# A minibinder interface with a GUN4 domain-containing protein

The target is a GUN4 domain-containing protein from Cyanophyceae.

Target sequence: MPSNLGQVGSTTLDSPTAIPSLPPAQSPVRPPSPKASSQTPSSTPPRLLQRLINHFSPVPERNLIYSEQGIDYTPLQTLLGRSQWLKADEQTRILLAQSVGKSSQSYLQKQDIQQIPCDDLDILDQLWHAASQGRFGFHIQLKIYQQVGEDYGAFCQSVEWPVHQTTGQYLQTTLNAPYGHFPSRKWAGGSRWWHHLEWMQQRWHNCHR

Starting minibinder sequence: MDEEKTVRTYKKLTIGGKIYYAQQDQHTETYEPNFRVYTDKERTELYAEWENMTLSQKFKLLDDWDDGEVIETVN

Predicted complex (target, then binder):
């Protein structure tokens, strides 16, 4: 019964079939036309050296994924594309900590969750959602959270998270895991950590007014 | 060598405007808690036990416990 009224305006992904918001990893990057790579003042004084000028990017561009603040999400995309769910889950924890300026050994508390930059949050969600055929991602978790009446225990039952396991040993490593199973909760911690979905819902709403 | 060591804490809780007397045994290595909640200070009238609670009840108890007033901690 609360599900209809719980659909906050931050949720734009309510269509059951129109889910992939990110292109595939091989989406059409506009590789610069394979132009010559050496017309620069190469020689010149030439040096090659030089660095860097418009003809100095011989490295082929890949589909790189950077947030507005400059965090590189490409390694996460690679892990997800290879179905390495546990490694992708650990990388997600590291990237979330990085997004709020914390070390790779940290977890996010309430105040950190409230400050996750919206661009970083959207990239993480879109990567998980696209790689999982619509099964995973924060917005999927928030949809489930609303459907169960914003009750964390009922949420954990729905996504098959045990209450007190702090490691990834409970995680199912196949795409058959329940909707919302990933990302795990291991990125959240500290005082009252079991409120992390409430705080993420507030942040998500603020990011998608 | 498997002495299961726990730390016991006693708190007074306010749940829905009523006073309860709770005890927590927390495992020293896993930090897994176990709770008993009583309606009386002498702990003769059991109200709830952790292992009989649903997950939803457990998380609500964790909120009430976190807000509770510490009476005593016993090693």
């Amino acid at each position: 019964m609360p599900s209809n009224l719980g659909q906050v305006g931050s949720t734009t992904l309510d269509s059951p079939t129109a889910i992939p918001s990110l292109p595939p990893a091989q989406s059409p990057v506009r590789p610069p036309s394979p132009k010559a790579s050496s017309q620069t003042p190469s020689s010149t004084p030439p040096r090659l050296l030089q660095r860097l000028i418009n003809h100095f990017s011989p490295v082929p561009e890949r589909n790189l994924i950077y947030s507005e603040q400059g965090i590189d999400y490409t390694p996460l995309q690679t892990l997800l594309g290879r179905s390495q769910w546990l490694k992708a889950d650990e990388q997600t924890r590291i990237l979330l900590a990085q997004s709020v300026g914390k070390s790779s050994q940290s977890y996010l508390q309430k105040q950190d969750i409230q400050q996750i930059p919206c661009d970083d949050l959207d990239i993480l969600d879109q990567l998980w959602h696209a790689a999982s055929q619509g099964r995973f991602g924060f917005h999927i978790q928030l949809k489930i959270y609303q459907q169960v009446g914003e009750d964390y225990g009922a949420f954990c039952q729905s996504v098959e998270w045990p209450v007190h396991q702090t490691t990834g040993q409970y995680l199912q490593t196949t795409l058959n895991a329940p909707y919302g199973h990933f990302p795990s909760r291991k990125w959240a911690g500290g005082s009252r950590w079991w409120h992390h979905l409430e705080w993420m819902q507030q942040r998500w709403h603020n990011c998608h007014r | 060598m498997d002495e299961e060591k726990t730390v016991r804490t006693y708190k007074k809780l306010t749940i829905g405007g009523k006073i309860y007397y709770a005890q927590q045994d927390q495992h020293t290595e896993t930090y897994e808690p176990n709770f008993r909640v009583y309606t009386d200070k002498e702990r003769t009238e059991l109200y709830a036990e952790w292992e009989n609670m649903t997950l939803s009840q457990k998380f609500k108890l964790l909120d009430d416990w976190d807000d509770g007033e510490v009476i005593e901690t016993v090693n």

All structures and binding outcomes described here are computed predictions, and none comes from an experiment.

## The binder helix opposite target Arg192

The first trial makes D63N and D67E in the helix of the starting design. Both aspartates form salt bridges with target Arg192, and Asp63 also hydrogen-bonds to and rests against target Trp194 and His195. The pair is predicted to impair binding severely, so the starting design remains the template, the best design so far on which each trial is built. The variant cannot be placed reliably on the target. Removing the charge at 63 or lengthening the side chain at 67 could upset the fit around the arginine, but the trial does not separate these effects.

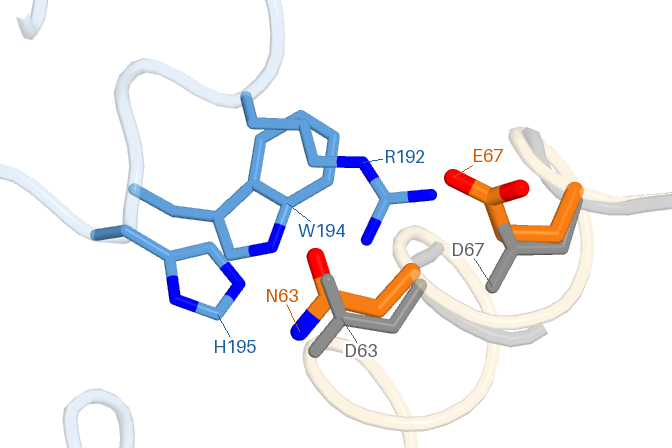
D63N and D67E are laid onto the earlier pose beside target Arg192, Trp194 and His195, with old side chains in gray, new ones in orange and target residues in blue. Here and below, any dashes link polar atoms that lie close in one sampled model; the text goes by what most predictions agree on, which may be fewer bonds.

Trial 2, D66S, replaces a helix aspartate that lies against target Arg192 and forms a salt bridge with it. Predicted affinity increases, and the variant becomes the template. The binder shifts, Ser66 only grazes target Leu13, Asp14, Arg192 and Trp194, and binder Asp63 loses its packing against target His195. A salt bridge must repay the cost of stripping water from its charges, and a short aspartate among other acidic side chains may be poorly placed to do so.

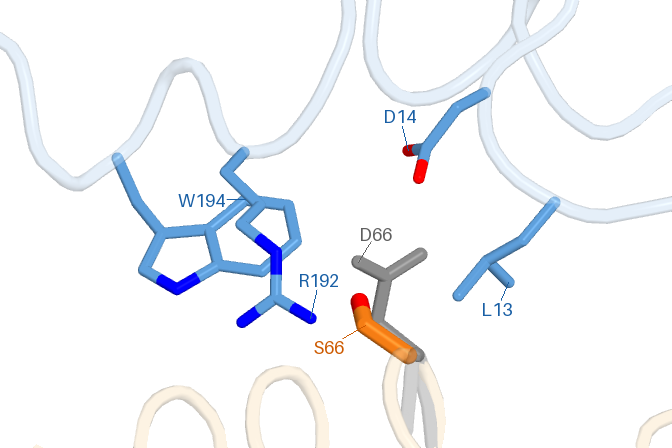
D66S is shown in the new pose with target Leu13, Asp14, Arg192 and Trp194.

## The nonpolar face of the helix and its borders

Binder Leu55 sits against Gly153, Cys156 and Gln157 of a target helix and Val163 of the following loop. Trial 3 enlarges it with L55W. The modelled interaction gets much weaker, and the leucine stays. Of those partners, Trp55 keeps only Val163. In the altered pose, binder Glu32 and Lys58 lose their packing against target His164 and Val163, respectively, although binder Asp63 regains its packing against target His195. The indole is probably too bulky to settle where the leucine lies.

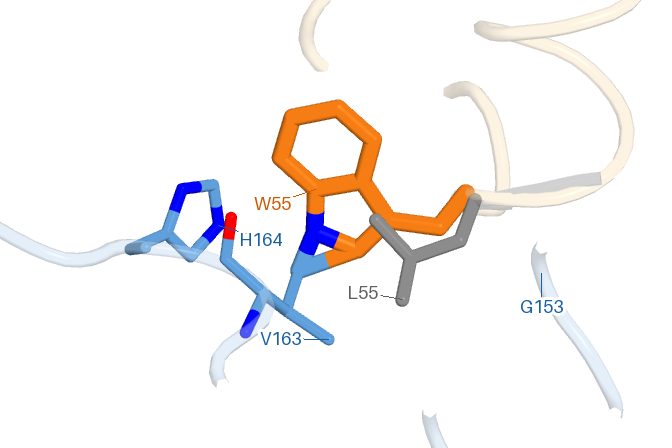
L55W is shown in the new pose with target Gly153, Val163 and His164.

In trial 4, L62M changes a helix leucine that leans on target Trp194. Predicted affinity is essentially unchanged, and the mutation is not carried forward. The pose moves, but Met62 meets the same tryptophan, which suggests that either nonpolar side chain can supply this contact.

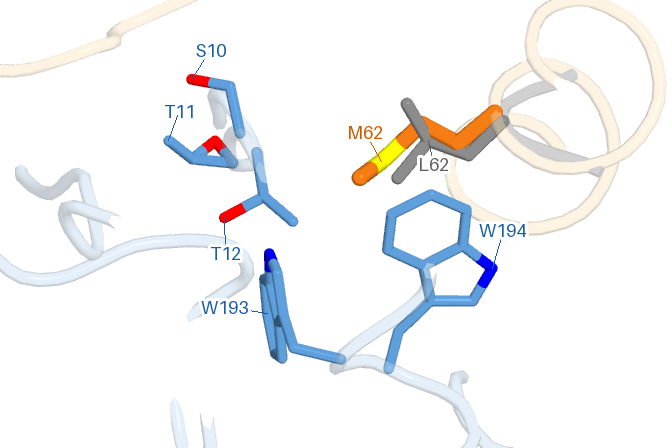
L62M appears near target Ser10, Thr11, Thr12, Trp193 and Trp194.

Trial 5 makes F59W in the middle of the binder helix, where Phe59 nestles among target Tyr152, Gly153, Cys156, Trp193 and Trp194. The calculation strongly disfavors the mutation, and the template is kept. No dependable binding pose emerges. Tryptophan preserves aromatic character, so the likely difficulty is fitting a larger ring system between the target's helix and loop residues.

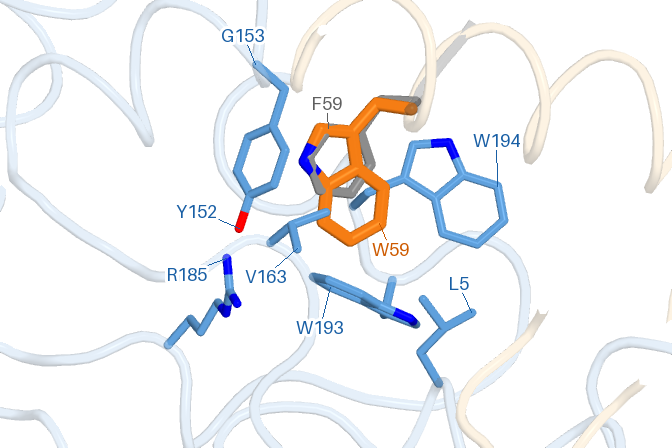
F59W is laid onto the earlier pose among target residues including Tyr152, Gly153, Trp193 and Trp194.

Trial 6 combines L62M with S66E. In the template, Leu62 contacts target Trp194, while Ser66 brushes target Leu13, Asp14, Arg192 and Trp194. Together the mutations are predicted to improve binding, and both enter the template. With the binder repositioned, Met62 reaches target His164 as well as Trp194, and Glu66 lies along target Arg192. Since L62M alone makes no clear difference, the gain appears to need the glutamate, possibly in cooperation with the methionine. Being longer than aspartate or serine, glutamate may meet the arginine more comfortably, although the modelled contact is packing rather than a salt bridge.

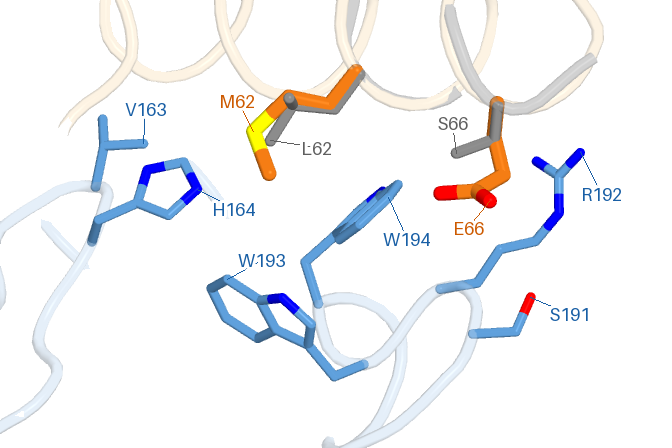
L62M and S66E are shown with target Val163, His164 and the stretch from Ser191 to Trp194.

Lys58 of the binder helix makes only a glancing contact with target Val163, and trial 7 shortens it with K58A. Predicted affinity decreases sharply, so the lysine is retained. The variant has no well-defined position on the target, an effect that so light a contact does not readily explain. The lysine may also support neighboring parts of the binder.

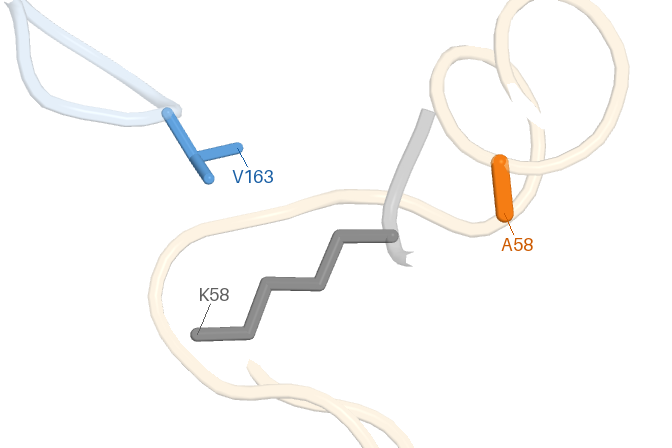
K58A is laid onto the earlier pose next to target Val163.

Trial 8 makes F59I. In the current template, Phe59 touches target Tyr152, Gly153, Cys156, Val163, Trp193 and Trp194. The mutation is predicted to impair binding greatly and is dropped. The calculation finds no convincing arrangement of the complex. Isoleucine is hydrophobic but shorter and branched near the backbone, so this result and that of F59W suggest that the site selects for the size and flat shape of a phenyl ring.

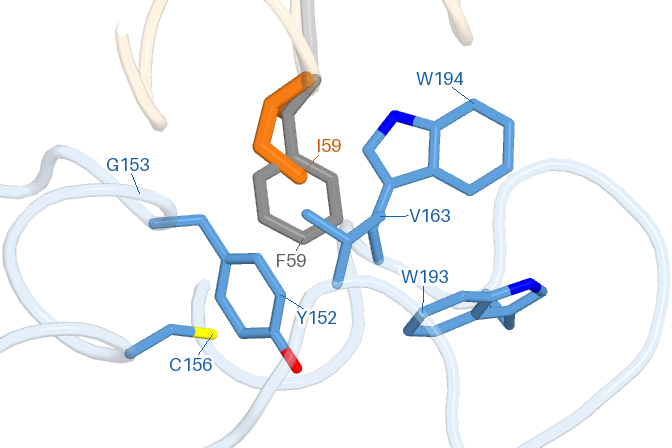
F59I is laid onto the earlier pose among target Tyr152, Gly153, Cys156, Val163, Trp193 and Trp194.

## Around target Val163, His164 and Trp194

Trial 9 pairs V37L, at a binder strand position with no steady target contact, with M62H, where the methionine touches target His164 and Trp194. The modelled interaction gets weaker, and neither mutation is kept. Leu37 still makes no lasting contact. His62 retains both partners and adds a hydrogen bond to His164, and in the shifted pose binder Lys60 forms a salt bridge with target Asp151. These added contacts do not explain the loss. Partly burying a polar ring could be costly, or the larger leucine could disturb the binder's fold.

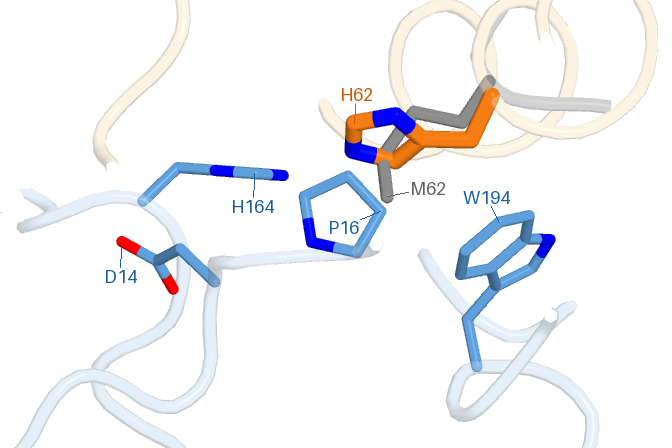
M62H is shown in the new pose with target Asp14, Pro16, His164 and Trp194.

In trial 10, D63M replaces the aspartate that pairs with target Arg192 and hydrogen-bonds to target Trp194 and His195. This change is heavily disfavored by the calculation, leaving the template as it is. No reliable pose is found. Methionine has no charge and is a poor hydrogen-bond acceptor, so it probably cannot take over either job of the carboxylate.

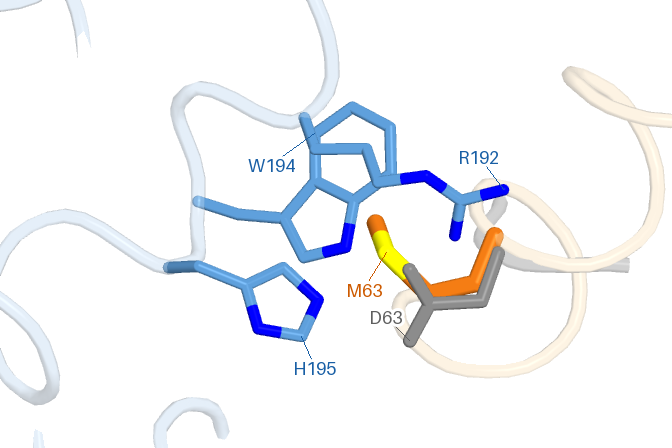
D63M is laid onto the earlier pose beside target Arg192, Trp194 and His195.

Trial 11 makes L55F at the leucine that covers target Gly153, Cys156, Gln157 and Val163. The modelled interaction gets stronger, and Phe55 joins the template. The pose adjusts, and the ring keeps all of the leucine's partners while also reaching target Pro162. Glycine and proline often offer good surfaces for an aromatic ring. Phenylalanine seems to cover this patch more fully than leucine without the excess bulk of tryptophan.

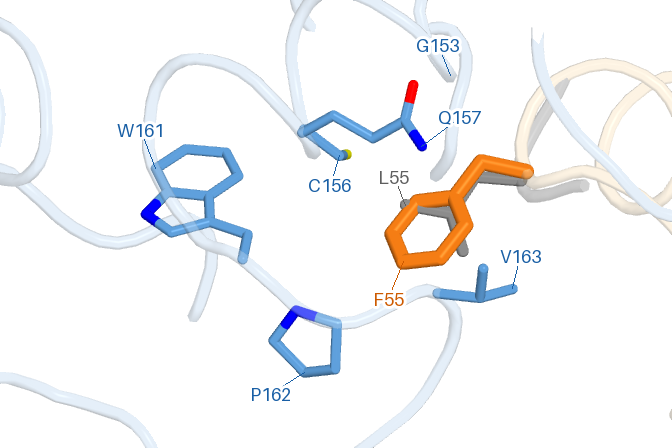
L55F is shown with target Gly153, Cys156, Gln157, Trp161, Pro162 and Val163.

## The binder's strands, loop and adjoining helix

Trial 12 introduces K18Y in a binder strand and N52G in the loop before the helix. Neither original residue has a steady partner on the target. Predicted affinity decreases, and both mutations are set aside. The pose changes, but neither new residue engages the target, so direct contacts offer no explanation. Glycine might loosen the loop, or tyrosine might alter the strand's packing.

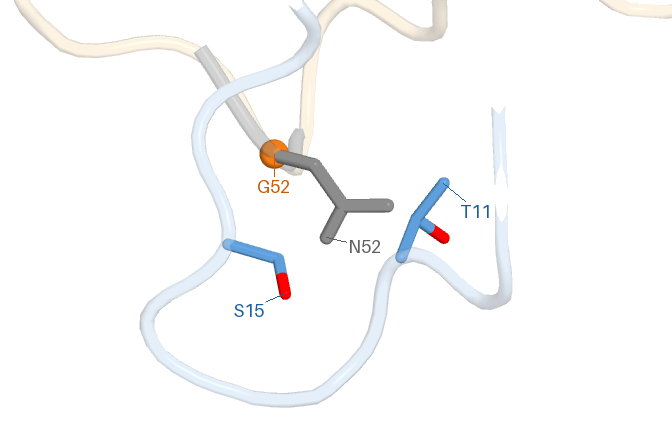
N52G is shown in the new pose with target Thr11 and Ser15.

N52Y and M53L, in trial 13, change adjacent binder loop residues that make no persistent target contact. The calculation rates the variant about level with the template, which is retained. Tyr52 and Leu53 form no stable contacts either, suggesting that the loop accepts this pair without adding to the interface.

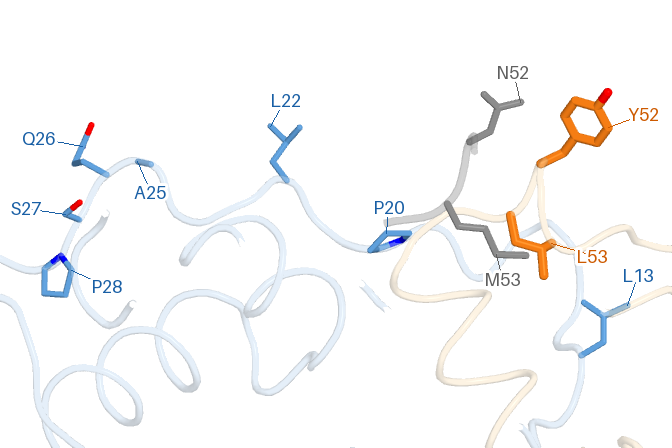
N52Y and M53L appear with target Leu13, Pro20, Leu22 and the stretch from Ala25 to Pro28.

Trial 14 combines E32D and Q57H. Glu32, on a binder strand, lightly touches target His164, while Gln57 in the binder helix has no regular target partner. The pair is predicted to impair binding and is not adopted. The binder shifts, and neither Asp32 nor His57 holds a contact with the target. Losing the touch on His164 may contribute, but an indirect effect of His57 cannot be excluded.

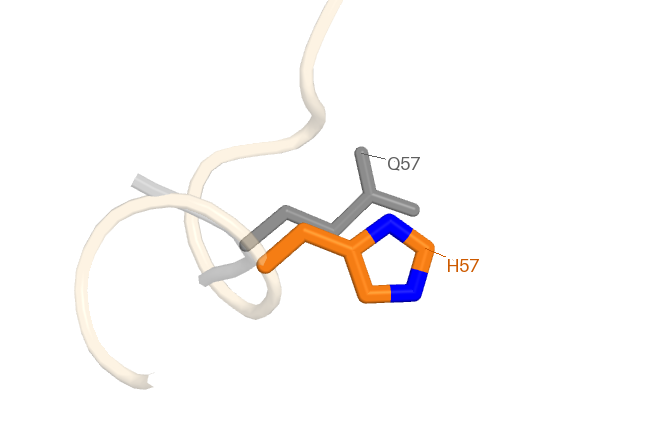
Q57H is shown in the new pose, with no target residue near enough to be drawn.

Trial 15, F59M, returns to the binder ring that lies between the target helix around Gly153 and the target loop bearing Trp193 and Trp194. A large decrease in predicted affinity follows, and Phe59 stays. The variant cannot be positioned with confidence. Methionine is flexible enough to adapt to many hydrophobic sites, so its result, alongside those for isoleucine and tryptophan, strengthens the inference that this one needs a closely matched ring.

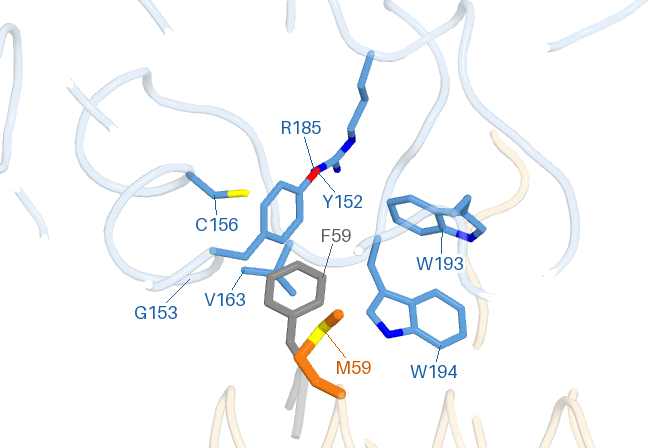
F59M is shown among target residues including Tyr152, Gly153, Cys156, Trp193 and Trp194.

In trial 16, N52Q lengthens a binder loop residue that has no sustained contact with the target. The modelled interaction is about as strong as before, and the template keeps Asn52. Although the pose moves, Gln52 finds no steady partner, as might be expected for a conservative change outside the interface.

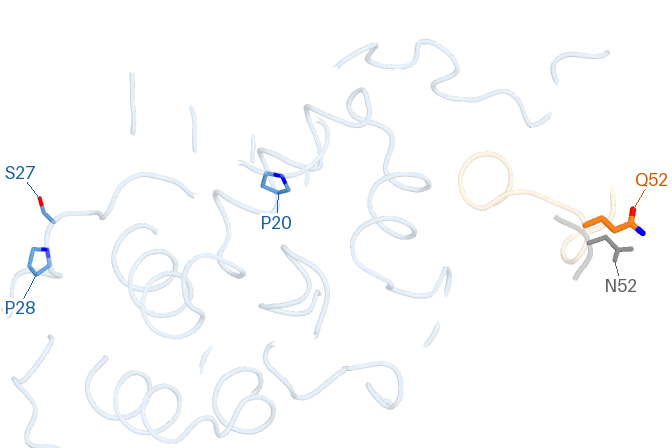
N52Q appears with target Pro20, Ser27 and Pro28.

Trial 17 makes D63W, where the aspartate forms a salt bridge with target Arg192 and both packs against and hydrogen-bonds to target Trp194 and His195. The calculation strongly disfavors it, and the template is unchanged. No trustworthy pose results. Despite its aromatic neighbors, this position appears to need a compact, charged hydrogen-bond acceptor, a reading that also fits D63M and the variant containing D63N.

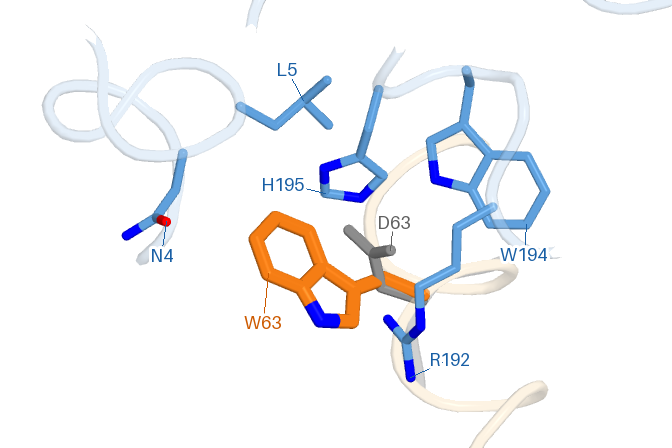
D63W is laid onto the earlier pose near target Asn4, Leu5, Arg192, Trp194 and His195.

## The assembled interface

The best design overall is the template established in trial 11. It differs from the start by L55F, L62M and D66E, the last reached by way of serine. Its predicted binding is far stronger than that of the starting design, and its interface is modelled with confidence.

Final sequence: MDEEKTVRTYKKLTIGGKIYYAQQDQHTETYEPNFRVYTDKERTELYAEWENMTFSQKFKLMDDWEDGEVIETVN

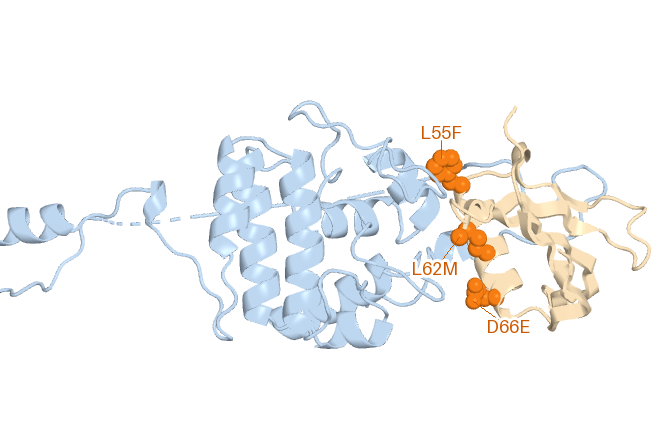
The final complex is shown with the target in pale blue, the binder in pale orange and the side chains that differ from the start as orange spheres.

## What this target wants from a binder

The predictions favor a helix that presents a fitted hydrophobic face followed by an acidic end. At its center, binder Phe59 lies among target Tyr152, Gly153, Cys156, Val163, Trp193 and Trp194. One turn along, binder Asp63 pairs with target Arg192 and hydrogen-bonds to target Trp194 and His195. At binder position 55, phenylalanine is preferred to leucine and extends the contact to target Pro162. Position 62 accepts leucine or methionine against target Trp194, and with Met62 present, glutamate is the favored residue at 66, beside target Arg192.

Around this core, the predictions favor keeping binder Lys58 next to target Val163. Binder Asp67 forms a salt bridge with target Arg192, though it is never changed alone. Other modelled contacts remain untested: binder Ser56 hydrogen-bonds to target Asp151, binder Trp50 rests on target Val163, and target His164 receives a backbone hydrogen bond from binder Tyr31 and packing from binder Pro33.

The calculations argue most strongly against tryptophan at binder positions 55, 59 or 63, isoleucine or methionine at 59, alanine at 58, and loss of the carboxylate at 63. The changes tried in the binder's strands and loop bring no predicted gain, and extra polar contacts do not guarantee one. Predicted binding improves when Phe59 and Asp63 are preserved and the neighboring helix side chains are adjusted in length and shape.